Biochemist: A binder for this site has to cover greasy side chains while satisfying nearby charges and exposed backbone. The target is a NIPSNAP family protein from an Acidimicrobiaceae bacterium, and the binder is a nanobody, numbered sequentially along its chain.

Target: MMTTQLRRYDIADKAGLDRLVAWFPKLIPVREKYGFSVDWAFADYEHLQFIWSVSHDGDFDAAMVEYDPSPERAEAFAGFDNPITGMKVGFVDRVV

Starting nanobody: QVQLVESGGGLVQAGGSLRLSCAASGSFKRILSVGWYRQAPGKQRELVAAILDGVFTHYADSVKGRFTISRDNAKNTVYLQMNSLKPGDTAVYYCNLEAIYKRTGHAYWGQGTQVTVSS

Computed backbone of the complex, before any changes:
């Protein structure tokens, strides 16, 4: 059964959102290595938000236990100048 | 059930330092963020510092360069190192933790610890 998590980030400014957009593709293969699929990602420049969805076709929580401390995740974030000022995360149900 | 216990507050002279600690206990699925907020009399509670998703550190402009948030995963404890304290830093400081409960993030708060900075 596919479990889907919606992630919503508040971003400090336009330059920060540009950096996140440029950086984000680096995270995709790291998520995939740990069994996740990155479903979509959108940058909302009007509201300075970055919104994306990630899914797993197994035990989402167990996969997070392995992914969170992983050296691949740590390497992906190394040196990234963080523009994120807030975060809301939750599990969601697909409608379409 | 998550419980947060703050410690380390007190009275300090301007220019001094304090280290706040927040010990987290209980059961929860996943920590989304940890942070410190503060509230001065007659003011709204404001974010001081946070670690989002374990990797995104954020500070309020008023404390950048003076305060450092850190986390000790082995002790399940969050710290706020406060250096170069100013009278304007006087407030009740609250530990905050967000963790997944059921299907979404849920906020948990400590009781608060008073920090008073004298001139």
């Amino acid at each position: 059964m596919m479990t889907t998590q919606l992630r919503r980030y508040d971003i400090a400014d336009k330059a920060g959102l540009d950096r996140l957009v440029a950086w984000f593709p680096k995270l995709i293969p790291v998520r995939e290595k740990y069994g996740f699929s990155v479903d979509w990602a959108f940058a909302d420049y009007e509201h300075l938000q970055f919104i994306w969805s990630v899914s797993h076709d197994g035990d989402f929580d167990a996969a997070m236990v392995e992914y969170d401390p992983s050296p691949e995740r740590a390497e992906a974030f190394a040196g990234f100048d963080n523009p994120i000022t807030g975060m809301k995360v939750g599990f969601v149900d697909r409608v379409v | 059930q998550v419980q947060l216990v703050e410690s380390g507050g007190g009275l300090v002279q301007a220019g001094g330092s304090l280290r706040l600690s927040c010990a987290a206990s209980g059961s929860f699925k996943r920590i989304l963020s940890v942070g410190w907020y503060r509230q001065a009399p007659g003011k709204q509670r404001e974010l001081v510092a946070a670690i989002l998703d374990g990797v995104f550190t954020h500070y309020a402009d008023s404390v950048k360069g003076r305060f450092t948030i850190s986390r000790d995963n082995a002790k399940n404890t969050v710290y706020l190192q406060m250096n170069s304290l100013k009278p304007g830093d006087t407030a009740v400081y609250y530990c905050n933790l967000e963790a997944i409960y059921k299907r979404t993030g849920h906020a948990y708060w400590g009781q608060g610890t008073q920090v008073t900075v004298s001139s």

Structural biologist: The site spans strands, helices and loops. All structures and binding effects here come from assessing computer-modelled interfaces, and none is measured. Each step alters the running best, initially the starting nanobody.

Biochemist: Does Lys29 to Ile, in CDR1, favour binding or disfavour it?

Structural biologist: Disfavours it, by prediction. Lys29 only grazes the target's Asp61, and Ile has no lasting contact. In CDR3, Arg103 and Gly105 also lose backbone hydrogen bonds to the target's Phe91 and Val89. A positive charge near Asp61 may help position the binder.

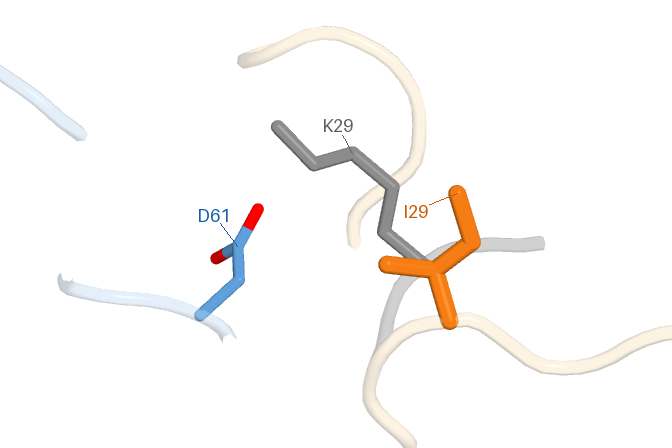
Lys29 to Ile near the target's Asp61, with the old side chain gray, the new one orange and target residues blue. Throughout, dashed lines are the polar contacts of just the one model drawn; the description keeps to bonds found in a majority of the models.

Biochemist: Is predicted binding better after Leu52 to Arg and Val55 to Asn in CDR2, with Ile100 to Met in CDR3?

Structural biologist: No, far worse, and the binder cannot be placed reliably. Leu52 normally covers the target's Ile84 through Met87, Val55 meets its Arg73 and Phe77, and Ile100 brushes its Val89 and Phe91. Polar groups may suit those CDR2 contacts poorly, but no replacement is isolated.

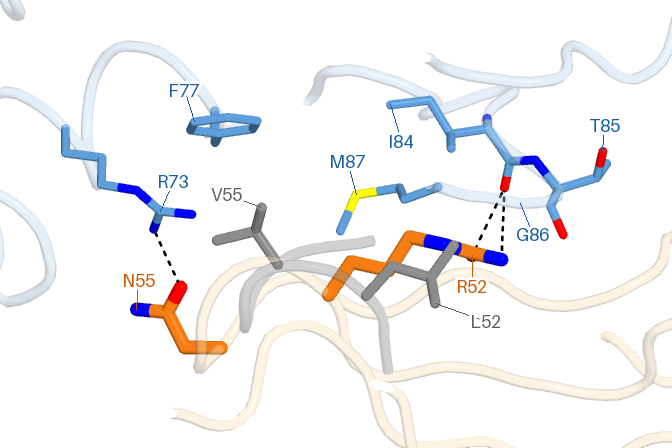
Leu52 to Arg and Val55 to Asn, with the target's Arg73, Phe77 and Ile84 through Met87.

Biochemist: In the model, does Arg103 to Met, in CDR3, tighten or loosen the complex?

Structural biologist: It loosens it greatly, leaving no dependable arrangement. Arg103 lies against the target's Phe91, hydrogen-bonds to its backbone and forms a salt bridge with Asp93. Met keeps a long chain but lacks the charged, hydrogen-bonding tip, which probably anchors this loop.

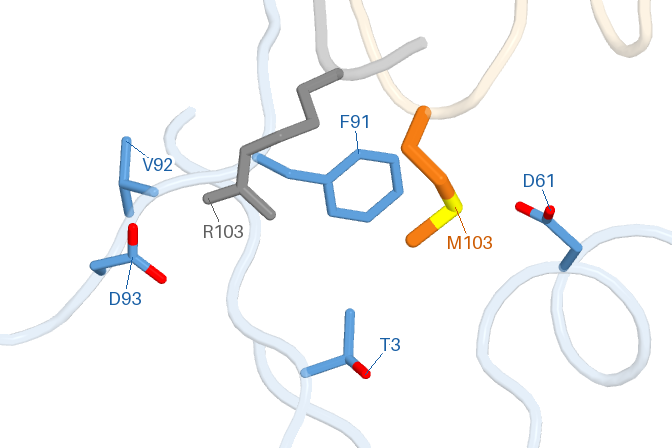
Arg103 to Met, with the target's Phe91, Val92 and Asp93.

Biochemist: Is the Phe56 to Leu variant, in CDR2, an improvement over the running best?

Structural biologist: Yes, a predicted improvement, and it is carried forward. Leu keeps the target's Phe77, Phe80 and Asn82 but lets go of Ile84. The binder's Leu32 gains the target's Met87, while Leu52 loses Gly86 and Met87, and Asp53 loses its salt bridge to Arg73. Those contacts don't explain the gain; perhaps a smaller hydrophobe fits more comfortably.

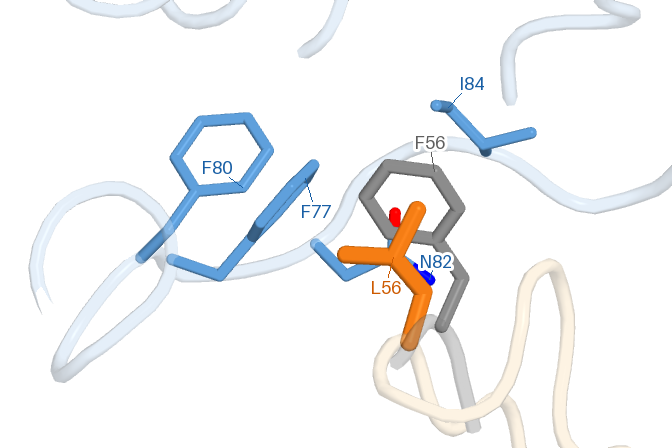
Phe56 to Leu among the target's Phe77, Phe80, Asn82 and Ile84.

Biochemist: Does Asp53 to Trp, also in CDR2, favour binding or disfavour it?

Structural biologist: It strongly disfavours predicted binding, and no trustworthy complex emerges. Asp53 pairs with the target's Arg7, hydrogen-bonds to Arg73 through backbone and touches Met87. A small acid suits that positive neighbourhood, whereas Trp removes the charge and may crowd it.

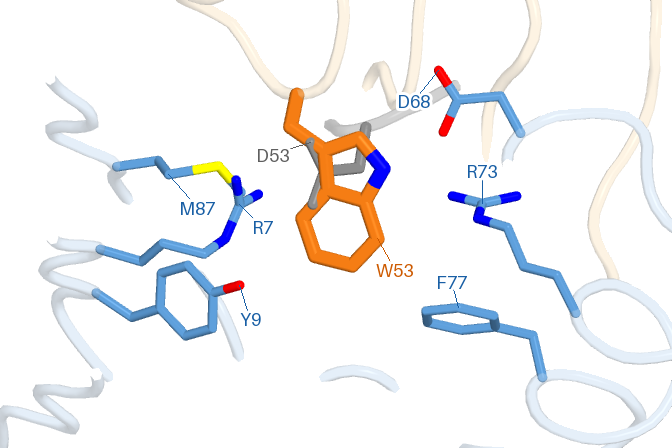
Asp53 to Trp, with the target's Arg7, Tyr9, Arg73 and Met87.

Biochemist: Is binding expected to be better after Leu52 to Gly, or not?

Structural biologist: It's much worse, with the binder's position uncertain. Leu52 now rests against the target's Ile84. Gly probably leaves a gap there and makes CDR2 more flexible.

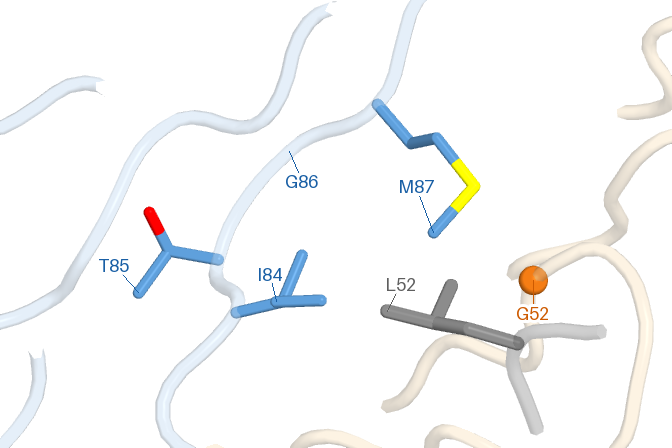
Leu52 to Gly beside the target's Ile84 through Met87.

Biochemist: Do Thr57 to Ile in CDR2, with Ile100 to Leu and Ala107 to Ser in CDR3, tighten or loosen the complex?

Structural biologist: Neither; modelled binding is about unchanged, so they aren't kept. Position 57 retains its backbone hydrogen bond to the target's Asn82, position 100 trades the target's Val89 for Phe91, and position 107 stays clear. Leu52 regains the target's Gly86 and Met87, while Arg30 and Leu32 lose contacts, so the effects may cancel.

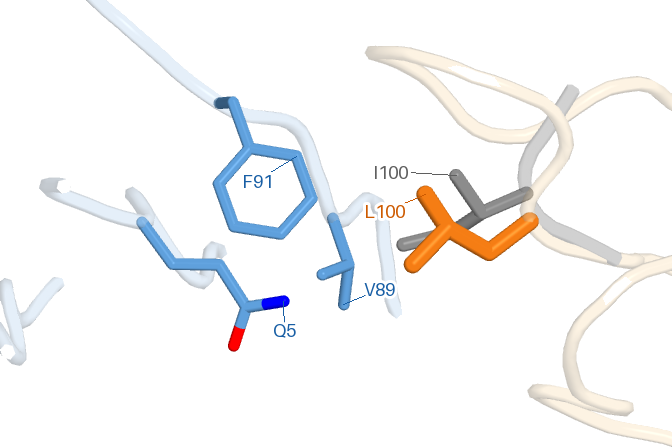
Ile100 to Leu near the target's Gln5, Val89 and Phe91.

Biochemist: Is Leu56 to Glu an improvement over the running best?

Structural biologist: No, a large predicted step backward, without a credible docking. Leu56 sits against the target's Phe77, Phe80 and Asn82. Burying a carboxylate among those rings would cost it its water without offering a countercharge.

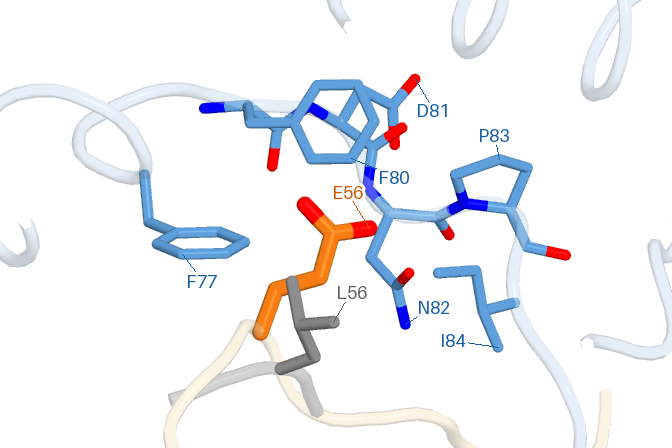
Leu56 to Glu, laid onto the earlier design's pose, near the target's Phe77, Phe80 and Asn82.

Biochemist: Does His58 to Asn, in CDR2, favour binding or disfavour it?

Structural biologist: Neither, the prediction suggests, so His stays. Contact with the target's Thr85 gives way to a hydrogen bond to the backbone of Ile84, plausibly an even exchange between polar side chains.

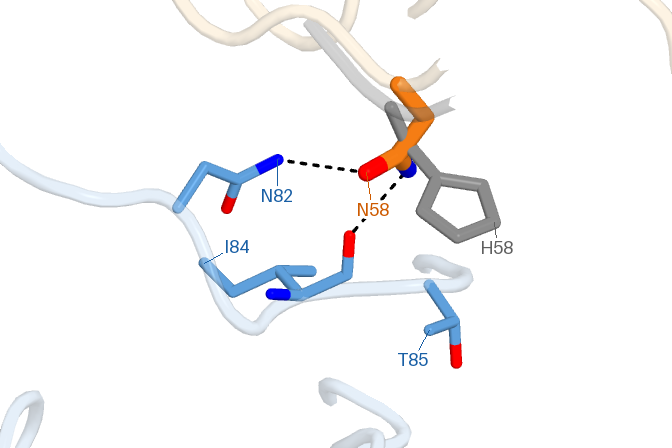
His58 to Asn beside the target's Asn82, Ile84 and Thr85.

Biochemist: Is predicted binding better after Val55 to Glu?

Structural biologist: No, it's worse. Val55 nestles against the target's Arg73 and Phe77. Glu keeps Phe77 and forms a salt bridge with Arg73, but that apparently doesn't repay stripping water from a charge where a compact hydrophobe fits.

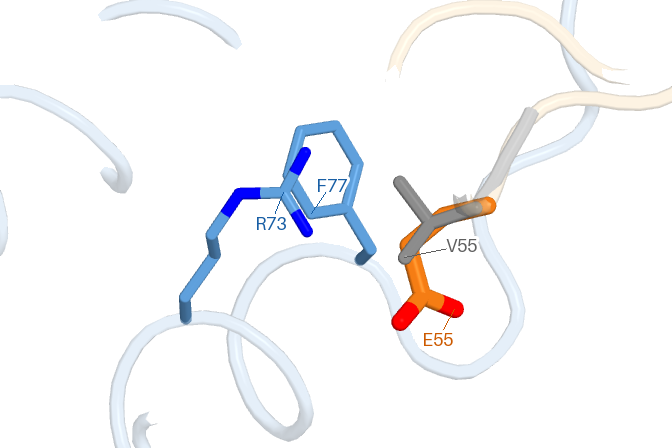
Val55 to Glu against the target's Arg73 and Phe77.

Biochemist: In the model, do Arg30 to Tyr in CDR1, with Leu52 to Phe and Thr57 to Ile, tighten or loosen the complex?

Structural biologist: They tighten it, and all join the running best. Tyr30 keeps the target's Met64 but gives up Arg's salt bridge and hydrogen bond with Asp61. Phe52 extends Leu's contact with the target's Ile84 across Thr85, Gly86 and Met87, and Ile57 keeps the backbone bond to Asn82. A flat ring covering that strand is an attractive explanation, though the credit can't be separated.

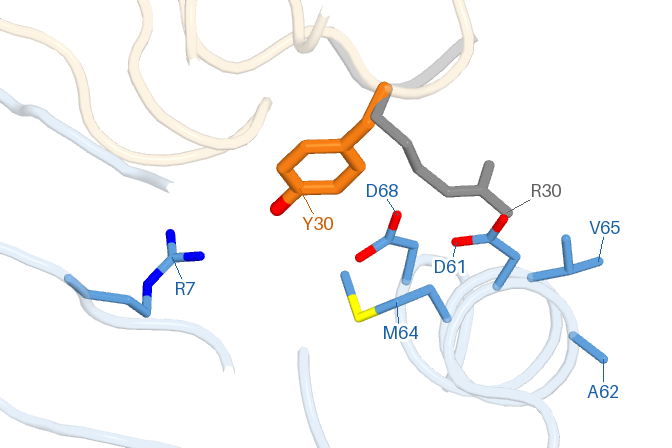
Arg30 to Tyr near the target's Asp61, Met64 and Val65.

Biochemist: Is the variant with Lys29 to Arg, His58 to Ile and, in CDR3, Gly105 to Met an improvement?

Structural biologist: No, a big step backward in the prediction, and the binder shifts. Position 29 moves its salt bridge from the target's Asp61 to Asp59. Ile58 spreads from the target's Thr85 over Ile84 and Gly86, and Phe52 loses that same stretch. Met105 touches the target's Phe91 but lacks Gly's backbone bond to Val89. The new contacts seem to displace more useful ones.

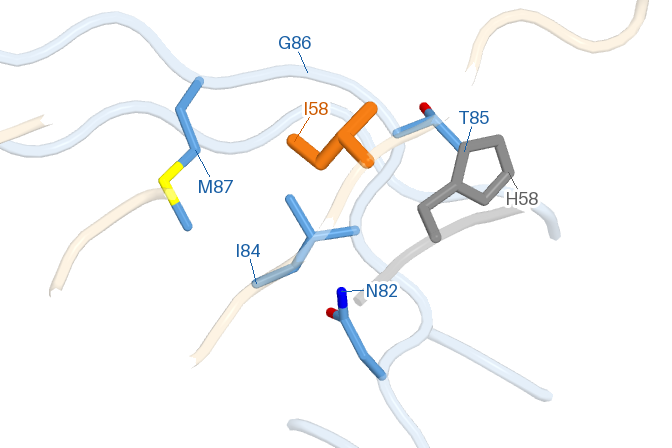
His58 to Ile along the target's Ile84, Thr85 and Gly86.

Biochemist: Do Leu32 to Phe in CDR1, Asp53 to Tyr and Ile100 to Trp favour binding or disfavour it?

Structural biologist: They heavily disfavour it in the model, which finds no convincing complex. Leu32 and Ile100 ordinarily touch the target's Val89 and Phe91, respectively, while Asp53 pairs with its Arg7. Losing that acid is suspect, given the Trp53 result, but any of the rings could interfere.

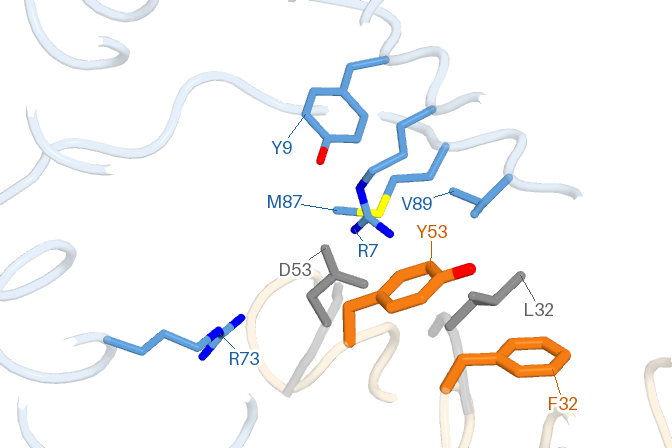
Asp53 to Tyr and Leu32 to Phe, with the target's Arg7, Arg73, Met87 and Val89.

Biochemist: Is predicted binding better after Lys29 to Arg alone?

Structural biologist: Not better; about unchanged, and Lys stays. Both form a salt bridge with the target's Asp61, and Arg also reaches Phe91. Either cation seems to serve, so this replacement alone doesn't explain the earlier shift.

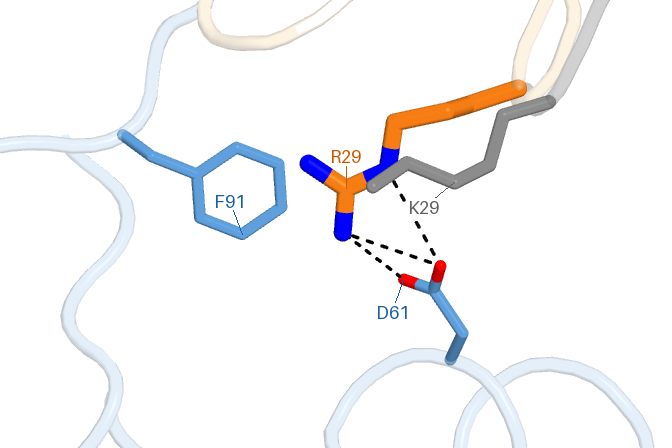
Lys29 to Arg with the target's Asp61 and Phe91.

Biochemist: Does Leu32 to Tyr tighten or loosen the modelled complex?

Structural biologist: It tightens it, and is carried forward. Leu touches the target's Val89, whereas Tyr spans Met87, Lys88 and Val89. The binder's Glu98 gains a salt bridge to the target's Lys88, although Arg103 drops a hydrogen bond to Phe91. Broader coverage of the strand probably helps.

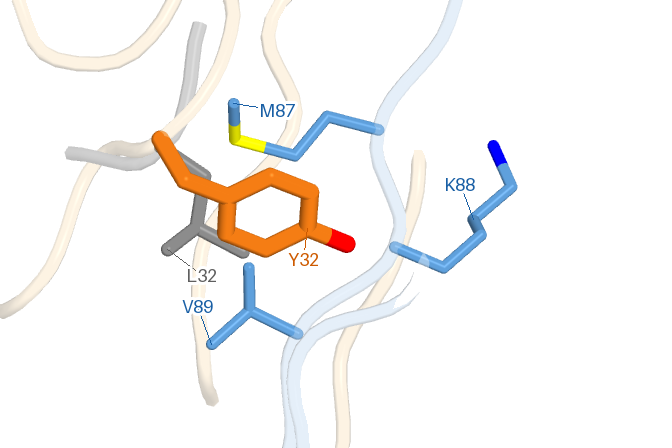
Leu32 to Tyr over the target's Met87, Lys88 and Val89.

Biochemist: Is the variant with Tyr30 to Phe, plus Glu98 to Met and Ile100 to Pro in CDR3, an improvement?

Structural biologist: No, a predicted step backward. Phe30 stays by the target's Asp61 and Met64 but loses Tyr's hydrogen bonds to Asp61. Met98 exchanges the salt bridge to the target's Lys88 for contact with Met87, and Pro100 leaves Val89 and Phe91. Tyr32 also slips off the target's Met87 and Lys88. Any of these losses could contribute.

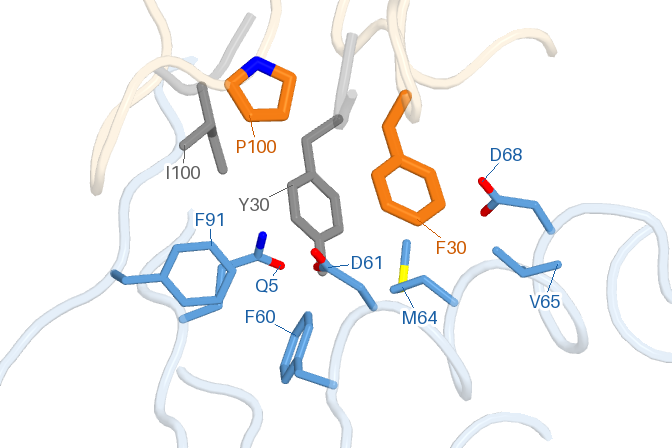
Tyr30 to Phe and Ile100 to Pro, with the target's Asp61, Met64, Val65 and Phe91.

Biochemist: Do Tyr32 to His, Phe52 to Thr and Asp53 to Gly favour binding or disfavour it?

Structural biologist: They sharply disfavour predicted binding, leaving the placement unresolved. Together they shrink the rings covering the target's Ile84 through Val89 and remove the partner of its Arg7, probably too much to lose at once.

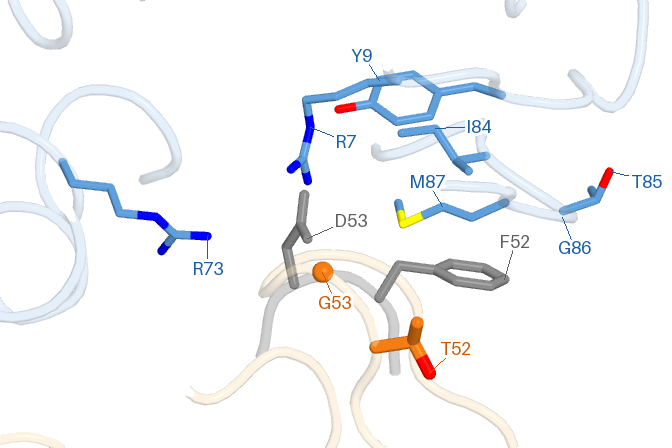
Phe52 to Thr and Asp53 to Gly, with the target's Arg7, Arg73 and Ile84 through Met87.

Biochemist: Is binding expected to be better after His58 to Leu, or not?

Structural biologist: It's far worse, and the binder moves. Leu scarcely reaches the target's Thr85, where His rests. Tyr32 loses the target's Met87 and Lys88, and Lys29 its salt bridge to Asp61. With Asn tolerated and Ile part of another displaced variant, this position appears to prefer polarity.

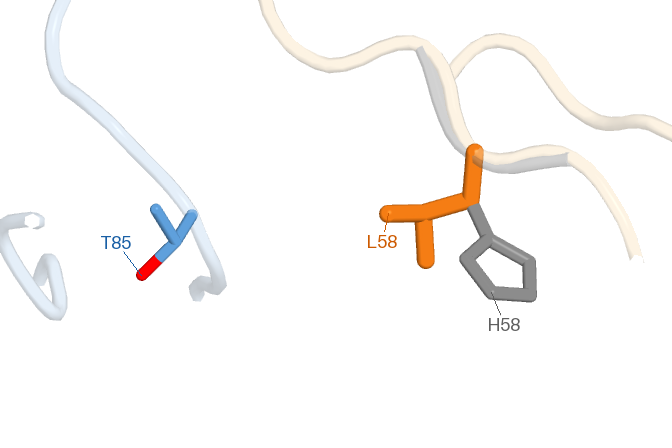
His58 to Leu near the target's Thr85, with the old binder laid onto the new pose.

Biochemist: In the model, does Tyr30 to Asn tighten or loosen the complex?

Structural biologist: Neither, roughly, so Tyr stays. Tyr hydrogen-bonds to the target's Asp61 and touches Met64 and Phe91, while Asn merely skims Asp61, and Lys29 loses its salt bridge. The contacts don't explain this tolerance, but they evidently overstate what Tyr30 contributes.

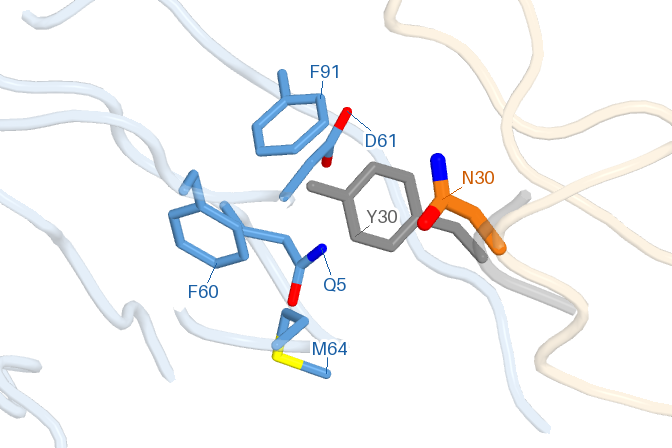
Tyr30 to Asn near the target's Asp61, Met64 and Phe91.

Biochemist: Which design is best overall?

Structural biologist: The one carrying Tyr30, Tyr32, Phe52, Leu56 and Ile57. It is predicted to bind far better than the start, with a confidently modelled interface.

Its sequence: QVQLVESGGGLVQAGGSLRLSCAASGSFKYIYSVGWYRQAPGKQRELVAAIFDGVLIHYADSVKGRFTISRDNAKNTVYLQMNSLKPGDTAVYYCNLEAIYKRTGHAYWGQGTQVTVSS

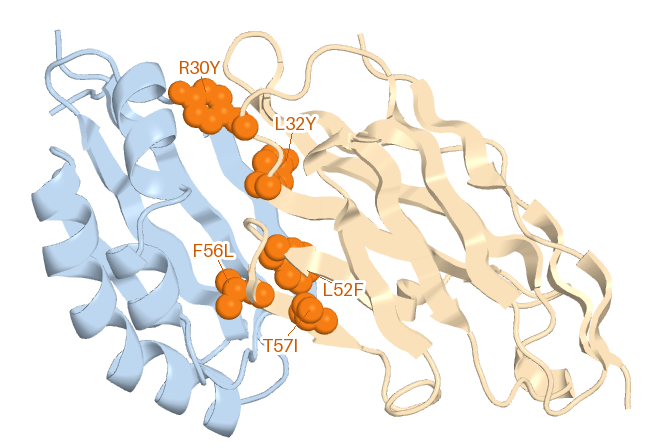
The whole final complex, with the target pale blue, the binder pale orange and side chains that differ from the start as orange spheres.

Biochemist: So what does this target want from a binder?

Structural biologist: The predictions favour broad coverage of the target's Ile84 through Val89, by the binder's Tyr32 and a large hydrophobe at 52, here Phe. Beside the target's Phe77 they favour modest hydrophobes, Val55 and Leu56. Asp53 facing the target's Arg7 and Arg103 facing its Asp93 look like essential charges, with Lys or Arg at 29 near its Asp61. Binder position 58 does best with polar His or Asn, while 30 and 57 seem more forgiving. Glu98, Ile100 and Gly105 make plausible contacts but are never varied alone.

The predictions argue against acids at 55 or 56, Gly at 52, Leu at 58, and hydrophobes in place of the charges at 29, 53 or 103. An extra salt bridge is no guarantee of stronger predicted binding, especially when it replaces a well-fitting hydrophobe.